Engineer: The target is a MarR family winged helix-turn-helix transcriptional regulator from Actinomycetes.

Target sequence: MPTQQPQNLASPVATQPLNSAEERLWRSLQKLLVALPRALDEDLLRSTGLSLTQYIVLAHLSEAEGNRLRMTDLAAATALSASRITRLVETLRVQGLAVKRPHLTDARGYMAVLTEAGRQRLVGAYPAHLASARRRVMDQLDPALVHRLAEELQAVADPLLSRCQASPDPCEKSSVYGEVPTNSSNWPTPT

Starting minibinder sequence: SRQKRLNAYEKEFLPQFKDLMRRMFGNAGKKPPSPEEYRRDYLTAADGHIKYLLLNDGEKYGFNDEDAKELMKMLKEELEKNQ

Analyst: All structures and binding effects discussed here are computed predictions, not experimental measurements.

Engineer: What does L55E, in the binder's second helix, do?

Analyst: Predicted affinity is essentially unchanged. Binder Leu55 rests against target Ser47, while the glutamate, in a shifted pose, only grazes target Arg46 and Ser47. The leucine contact therefore seems to contribute little. The starting design remains the parent, the best so far and the basis for the next step.

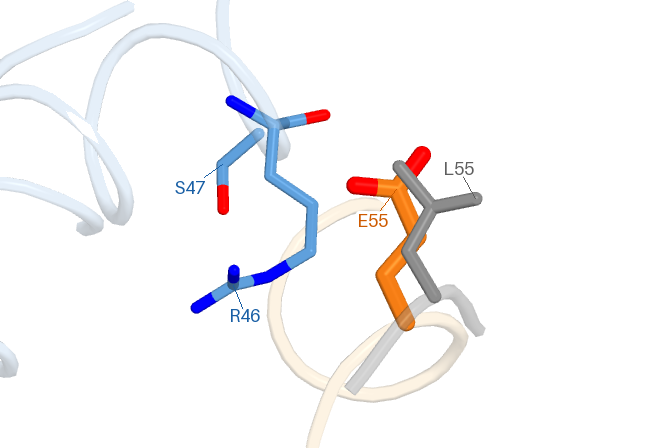
L55E beside target Arg46 and Ser47, with the old side chain in gray, the new one in orange and target residues in blue. Each close-up shows one of several predicted models, with close polar atoms joined by dashes; the text follows the consensus of the predictions, so the two can differ.

Engineer: And N27P, in the binder's loop?

Analyst: Computed binding holds level, so the parent stays. Proline restricts the backbone and the pose moves, but neither residue keeps a lasting contact with the target.

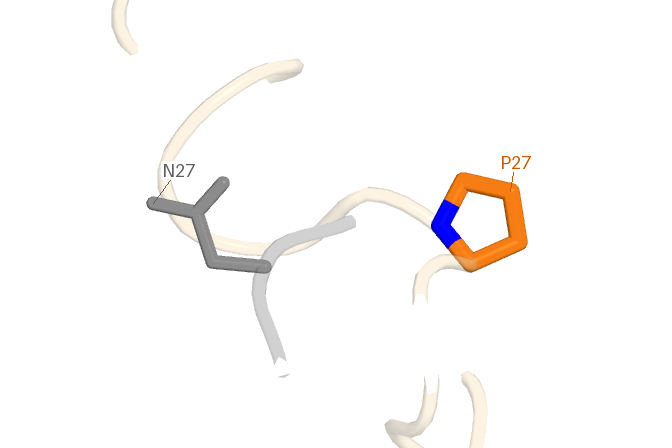
N27P, with no target residue near enough to be drawn.

Engineer: What about K51E, a charge reversal in the second helix?

Analyst: It is predicted to weaken binding greatly and is dropped. Binder Lys51 lies against target Ser47, whereas the variant has no reliable placement on the target. That contact alone does not explain so large a loss.

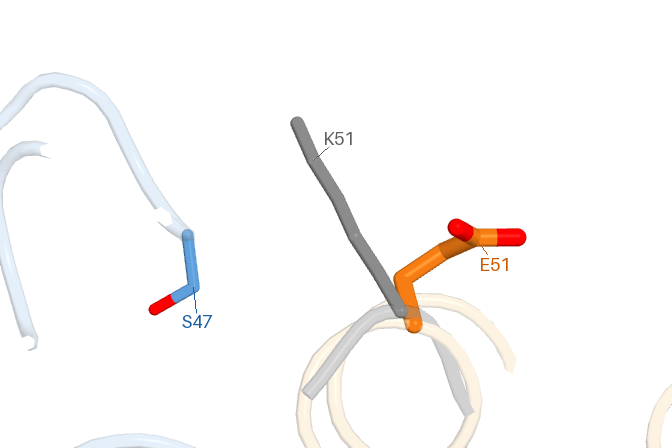
K51E laid onto the parent's pose, beside target Ser47.

Engineer: How does D41R fare, on the same helix?

Analyst: Predicted affinity falls sharply. Binder Asp41 forms a salt bridge with target Arg119, hydrogen-bonds to target Gln120 and touches target Val123. With arginine, no dependable pose emerges, plausibly because a long, positive side chain now faces the target's own arginine. The parent is kept.

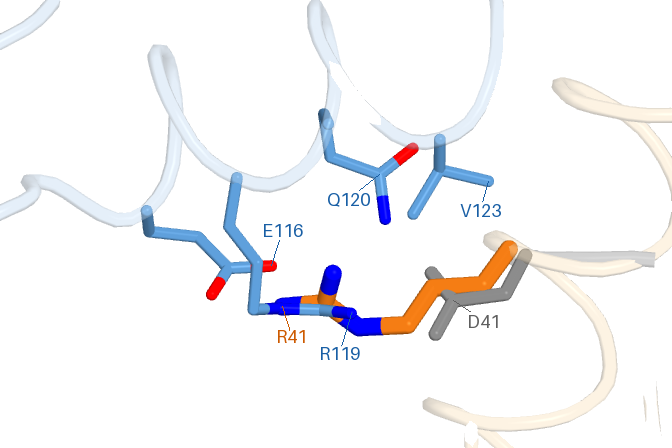
D41R laid onto the parent's pose, with target Glu116, Arg119, Gln120 and Val123.

Engineer: What happens with Q16M/M24L/N27P/Y52T?

Analyst: The modelled interface improves, and this becomes the parent. In the binder's first helix, Met16 brushes target Arg134, where glutamine had no regular partner. Binder Leu24 keeps methionine's contact with target Val123 and adds target Tyr126, while binder Pro27 stays free of the target.

In the second helix, binder Tyr52 covered target Ala128, Ala131 and Ser132 and hydrogen-bonded to target Arg135. Threonine retains only the Ala128 contact. The pose shifts, and binder Leu20 also reaches target Leu130. Better nonpolar packing along the first helix may outweigh the lost contacts, but no single edit can take the credit.

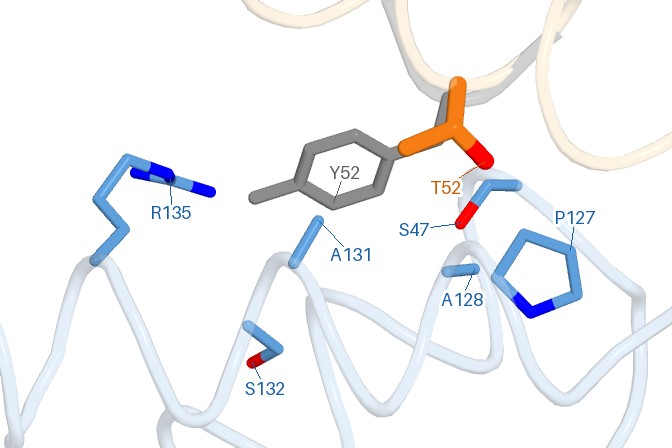
Y52T with target Ser47, Pro127, Ala128, Ala131, Ser132 and Arg135.

Engineer: What does D41R do in this parent?

Analyst: Computed binding again goes down steeply, and the edit is discarded. Binder Asp41 still engages target Arg119, Gln120 and Val123, though it now lies near the like charge of target Glu116. Arginine might have paired with that glutamate, yet the variant finds no convincing pose. Repulsion from target Arg119, or crowding, probably dominates.

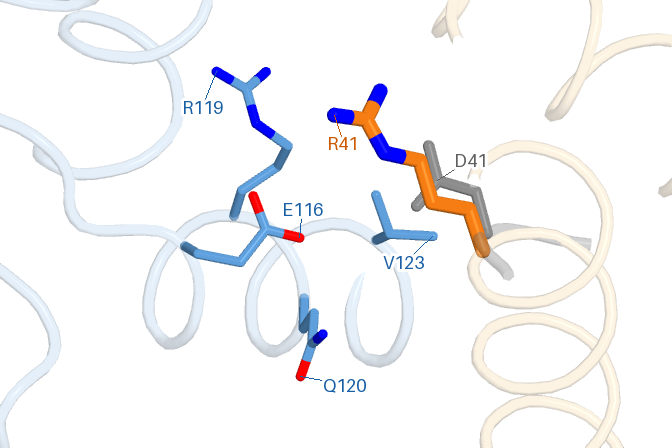
D41R among target Glu116, Arg119, Gln120 and Val123.

Engineer: And K31G/E36K/R40S/T52D, across the loop and second helix?

Analyst: Together they are predicted to destabilize the complex severely, so the parent stands. Binder Lys31 and Glu36 have no persistent target partners. Binder Arg40, however, pairs with target Glu116 and leans on target Gln120, and binder Thr52 sits against target Ala128. The variant cannot be placed reliably. Losing the salt bridge or putting a charge against alanine could each contribute.

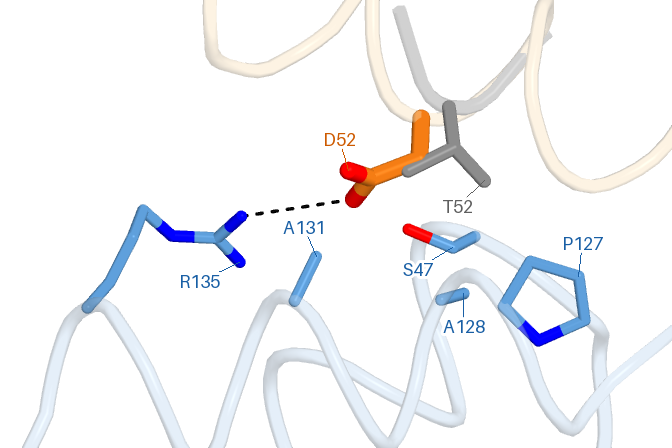
T52D with target Ser47, Pro127, Ala128, Ala131 and Arg135.

Engineer: What comes of A45L, in the second helix?

Analyst: The modelled interface deteriorates badly, and alanine stays. Binder Ala45 lightly touches target Val123 and Pro127, and the leucine variant has no clear binding pose. There may be too little room for a larger side chain.

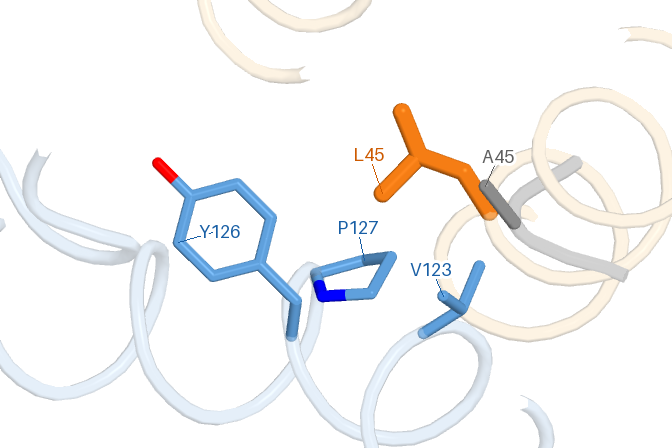
A45L laid onto the parent's pose, near target Val123, Tyr126 and Pro127.

Engineer: How about L20M/R23M/R40H/T44E, spanning both helices?

Analyst: Predicted affinity falls a long way, and none is kept. Binder Leu20 nestles against target Tyr126, Pro127 and Leu130, while binder Arg23 skims target Tyr126 and Ser185. Binder Arg40 supplies the salt bridge to target Glu116, and binder Thr44 hydrogen-bonds to target Gln120 and contacts target Val123. The variant has no trustworthy pose. With packing and polar contacts altered together, the cause cannot be singled out.

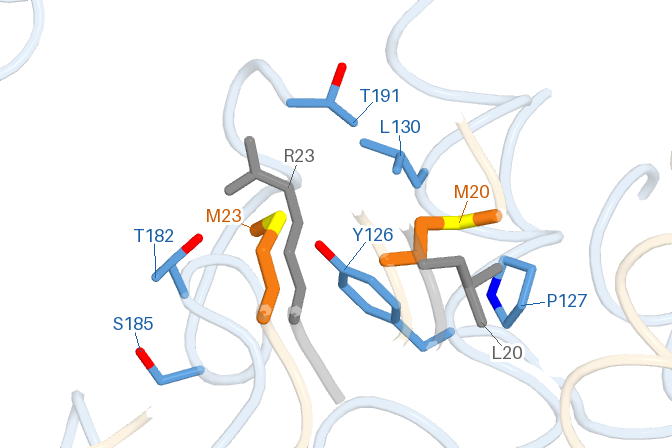
L20M/R23M with target Tyr126, Pro127, Leu130, Thr182, Ser185 and Thr191.

Engineer: What does T44D do alone?

Analyst: It is predicted to weaken binding drastically, leaving no credible pose, and is rejected. Binder Thr44 offers both a hydroxyl and a methyl, which suits a spot between target Gln120 and Val123. Aspartate likely presses a charge against the valine's nonpolar surface.

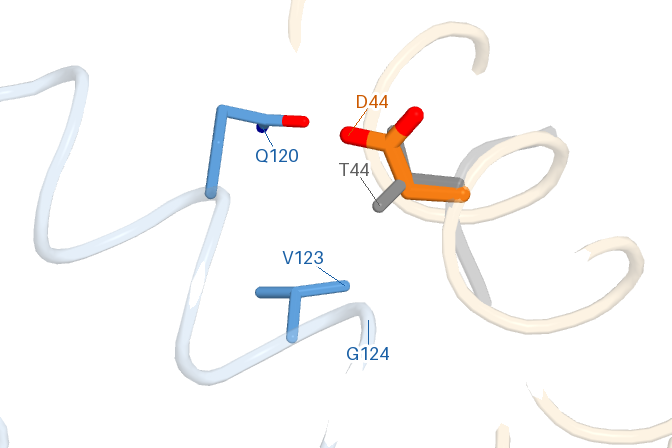
T44D laid onto the parent's pose, with target Gln120, Val123 and Gly124.

Engineer: And K30T, in the loop?

Analyst: Computed binding goes down, so lysine is retained. Binder Lys30 has no consistent target contact in the parent, yet with threonine the placement becomes uncertain. The parent's contacts do not account for this.

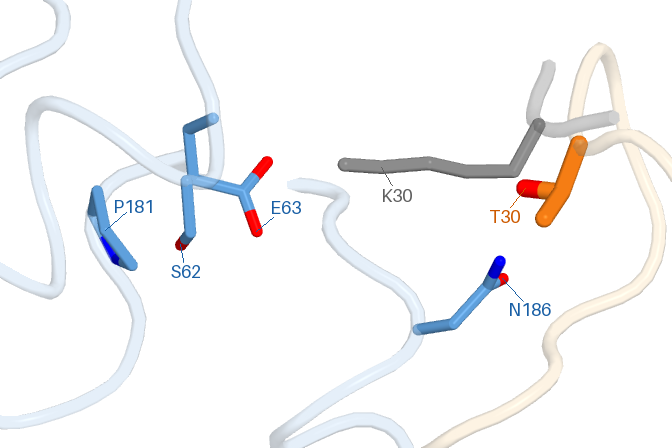
K30T with target Ser62, Glu63, Pro181 and Asn186.

Engineer: What about F25Y, in the first helix?

Analyst: Predicted affinity rises, and the edit joins the parent. Tyrosine adds a hydroxyl and the pose changes, but neither ring holds a regular contact with the target here, so the reason is unclear.

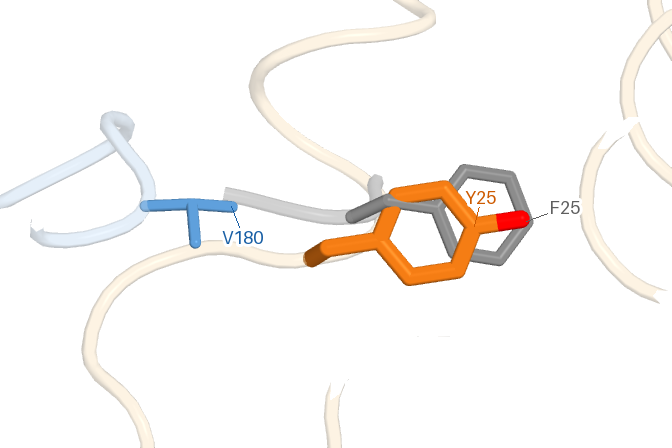
F25Y near target Val180, with the old binder laid onto the new pose.

Engineer: How does L20Y/G48W/H49V/T52M turn out?

Analyst: The modelled interface deteriorates sharply, and the parent is unchanged. Binder Leu20 meets target Tyr126, Pro127 and Leu130, and binder Gly48 just reaches target Gly124 and Pro127. The binder's His49 and Thr52 rest on target Pro127 and Ala128, respectively. No reliable pose survives the edits. Added bulk may hold the helices apart, though this step isolates no culprit.

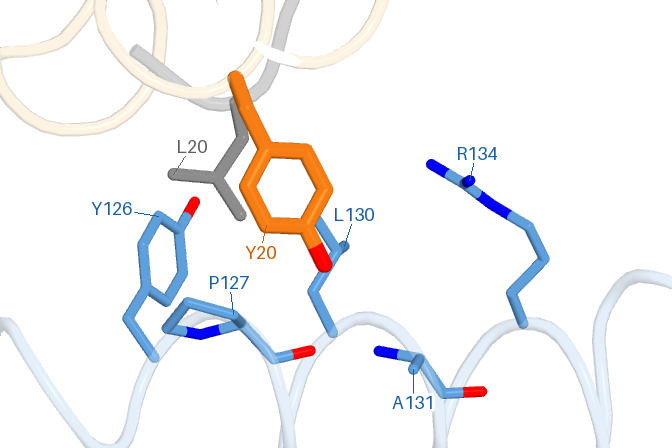
L20Y laid onto the parent's pose, with target Tyr126, Pro127, Leu130, Ala131 and Arg134.

Engineer: And D41V, in the second helix?

Analyst: It is predicted to strengthen binding greatly and is carried forward. Binder Val41 gives up aspartate's salt bridge to target Arg119 and hydrogen bond to target Gln120, keeping only the contact with target Val123. As the pose adjusts, binder Met16 settles onto target Tyr126, Pro127 and Leu130, while binder Leu20 leaves target Pro127.

A likely reading is that this position prefers compact, nonpolar packing. Aspartate's polar bonds may not repay the cost of shedding water, and arginine brings both bulk and an unsuitable charge.

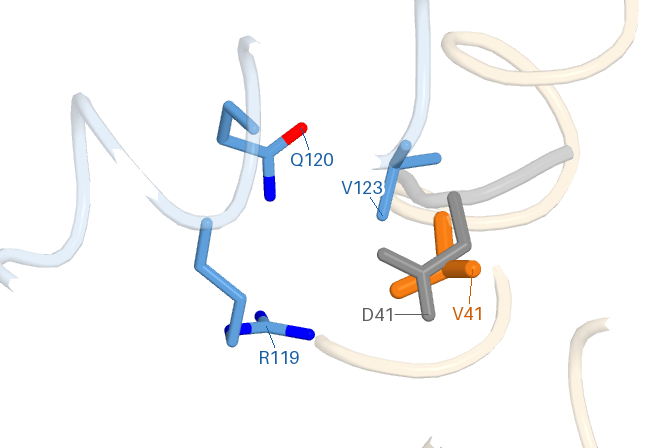
D41V with target Arg119, Gln120 and Val123.

Engineer: What does L24I do, in the first helix?

Analyst: Computed binding is about the same, so leucine stays. Binder Leu24 sits against target Val123, whereas isoleucine only brushes it and target Ser62. In the shifted pose, binder Leu20 gains target Val123, and packing against target Gln120 passes from binder Arg40 to binder Thr44. These changes may offset one another.

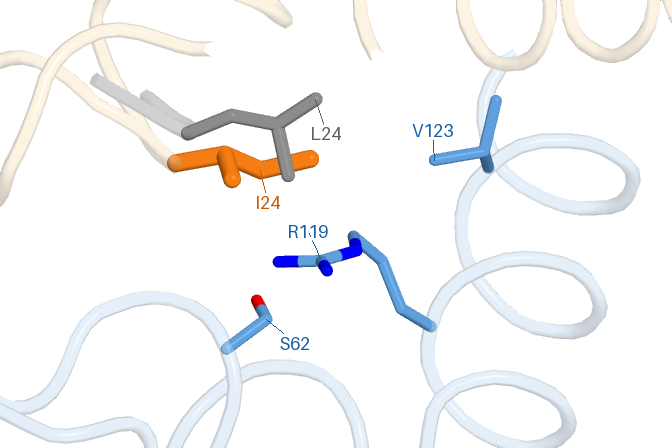
L24I with target Ser62, Arg119 and Val123.

Engineer: What about L24M/R40K/V41D/T44V?

Analyst: Predicted affinity falls steeply, and the set is dropped. Binder Met24 keeps target Val123 and adds target Tyr126 and a backbone hydrogen bond to target Thr182. Binder Lys40 preserves the salt bridge to target Glu116, and binder Asp41 restores the one to target Arg119. Binder Val44 touches target Gln120 and Val123 but lacks threonine's hydrogen bond.

The pose moves, and binder Leu20 regains target Pro127, but binder Met16 loses its packing on target Tyr126, Pro127 and Leu130. Undoing D41V probably contributes, given its effect alone, though the other edits may too.

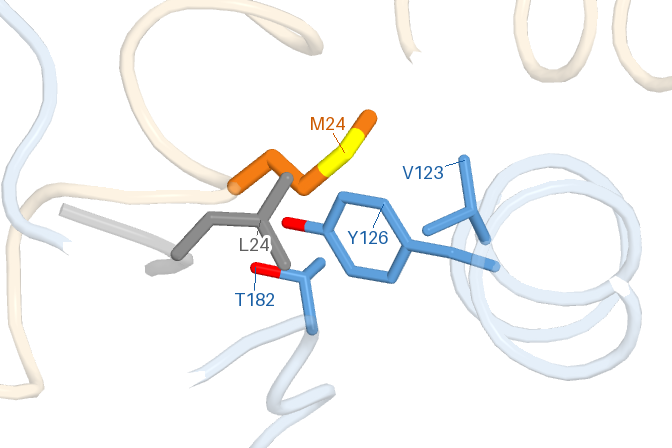
L24M near target Val123, Tyr126 and Thr182, with the old binder laid onto the new pose.

Engineer: And L24M/P27R/T44L/N56W?

Analyst: This is predicted to destabilize the complex greatly, so the parent holds. The binder's Leu24, Pro27 and Thr44 between them contact target Val123, Glu63 and Gln120, but their replacements keep no steady partners. Binder Asn56 hydrogen-bonds to target Arg46, whereas tryptophan merely grazes target Ser185 and Asn186. Binder Arg23 also loses a hydrogen bond to target Tyr126, and binder Arg40 its packing on target Gln120. The binder appears displaced, with no one edit clearly responsible.

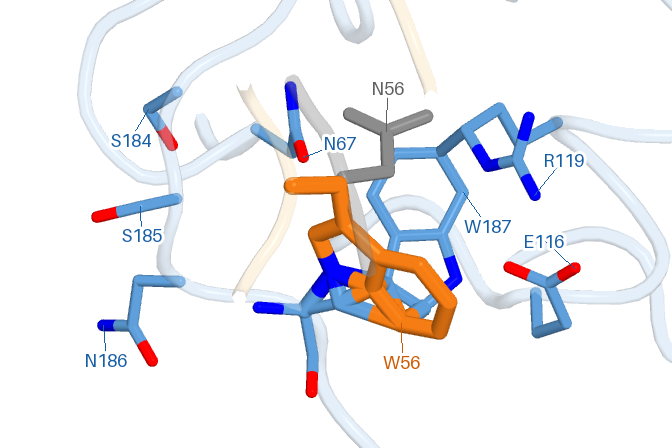
N56W with target residues including Asn67, Ser185, Asn186 and Trp187, the old binder laid onto the new pose.

Engineer: What does A45G do, in the second helix?

Analyst: Computed binding goes down heavily, and the edit is not kept. Glycine removes the methyl with which binder Ala45 skims target Val123 and Pro127, and no dependable pose remains. It may also loosen the helix. Since leucine fares badly too, alanine seems to suit both the space and the fold.

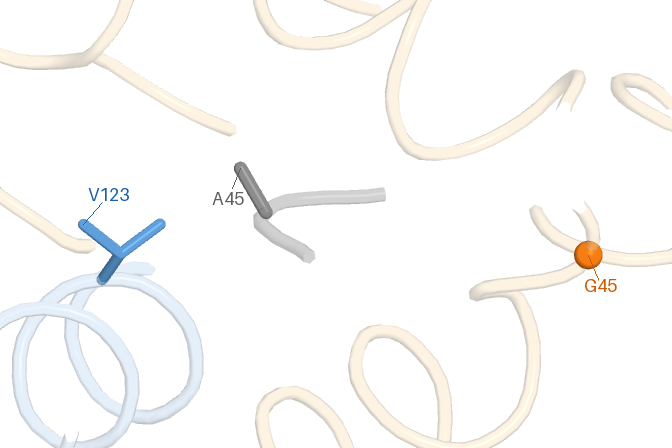
A45G laid onto the parent's pose, beside target Val123.

Engineer: Which design is best overall?

Analyst: The one carrying Q16M/M24L/F25Y/N27P/D41V/Y52T. Its predicted affinity is far above the starting design's, and its interface is modelled with confidence.

Final sequence: SRQKRLNAYEKEFLPMFKDLMRRLYGPAGKKPPSPEEYRRVYLTAADGHIKTLLLNDGEKYGFNDEDAKELMKMLKEELEKNQ

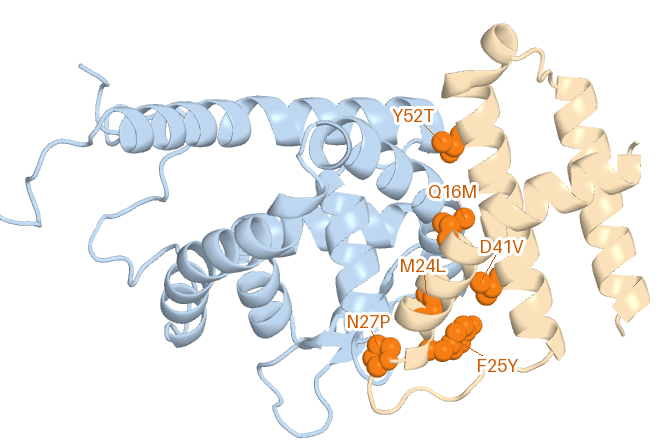
The final complex, with the target in pale blue, the binder in pale orange and side chains that differ from the start as orange spheres.

Engineer: What does this target want from a binder?

Analyst: The predictions favor nonpolar packing along the target helix bearing Val123, Tyr126, Pro127 and Leu130, supplied by the binder's Met16, Leu20, Leu24 and Val41, with His49 alongside. Single edits give the clearest support to a compact hydrophobic residue at binder position 41, threonine over aspartate at 44, and alanine at 45.

Polar contacts surround that patch in the final model, though most are not tested individually. Binder Arg40 pairs with target Glu116, and the binder's Glu37 and Tyr25 engage target Arg119. Hydrogen bonds also run from the binder's Asp19 and Arg23 to target Tyr126, from binder Thr52 to the backbone of target Ala128, and from binder Asn56 to target Arg46. In the loop, binder Pro27 rests on target Glu63, and binder Lys30 bonds to target Asn67 and the backbone of target Ser62 and Ala64.

On the binder, the predictions favor avoiding charge at position 41, especially arginine, acidic residues at 44 and 51, leucine or glycine at 45, and threonine at 30. They also suggest that a salt bridge can be worth giving up for a better nonpolar fit.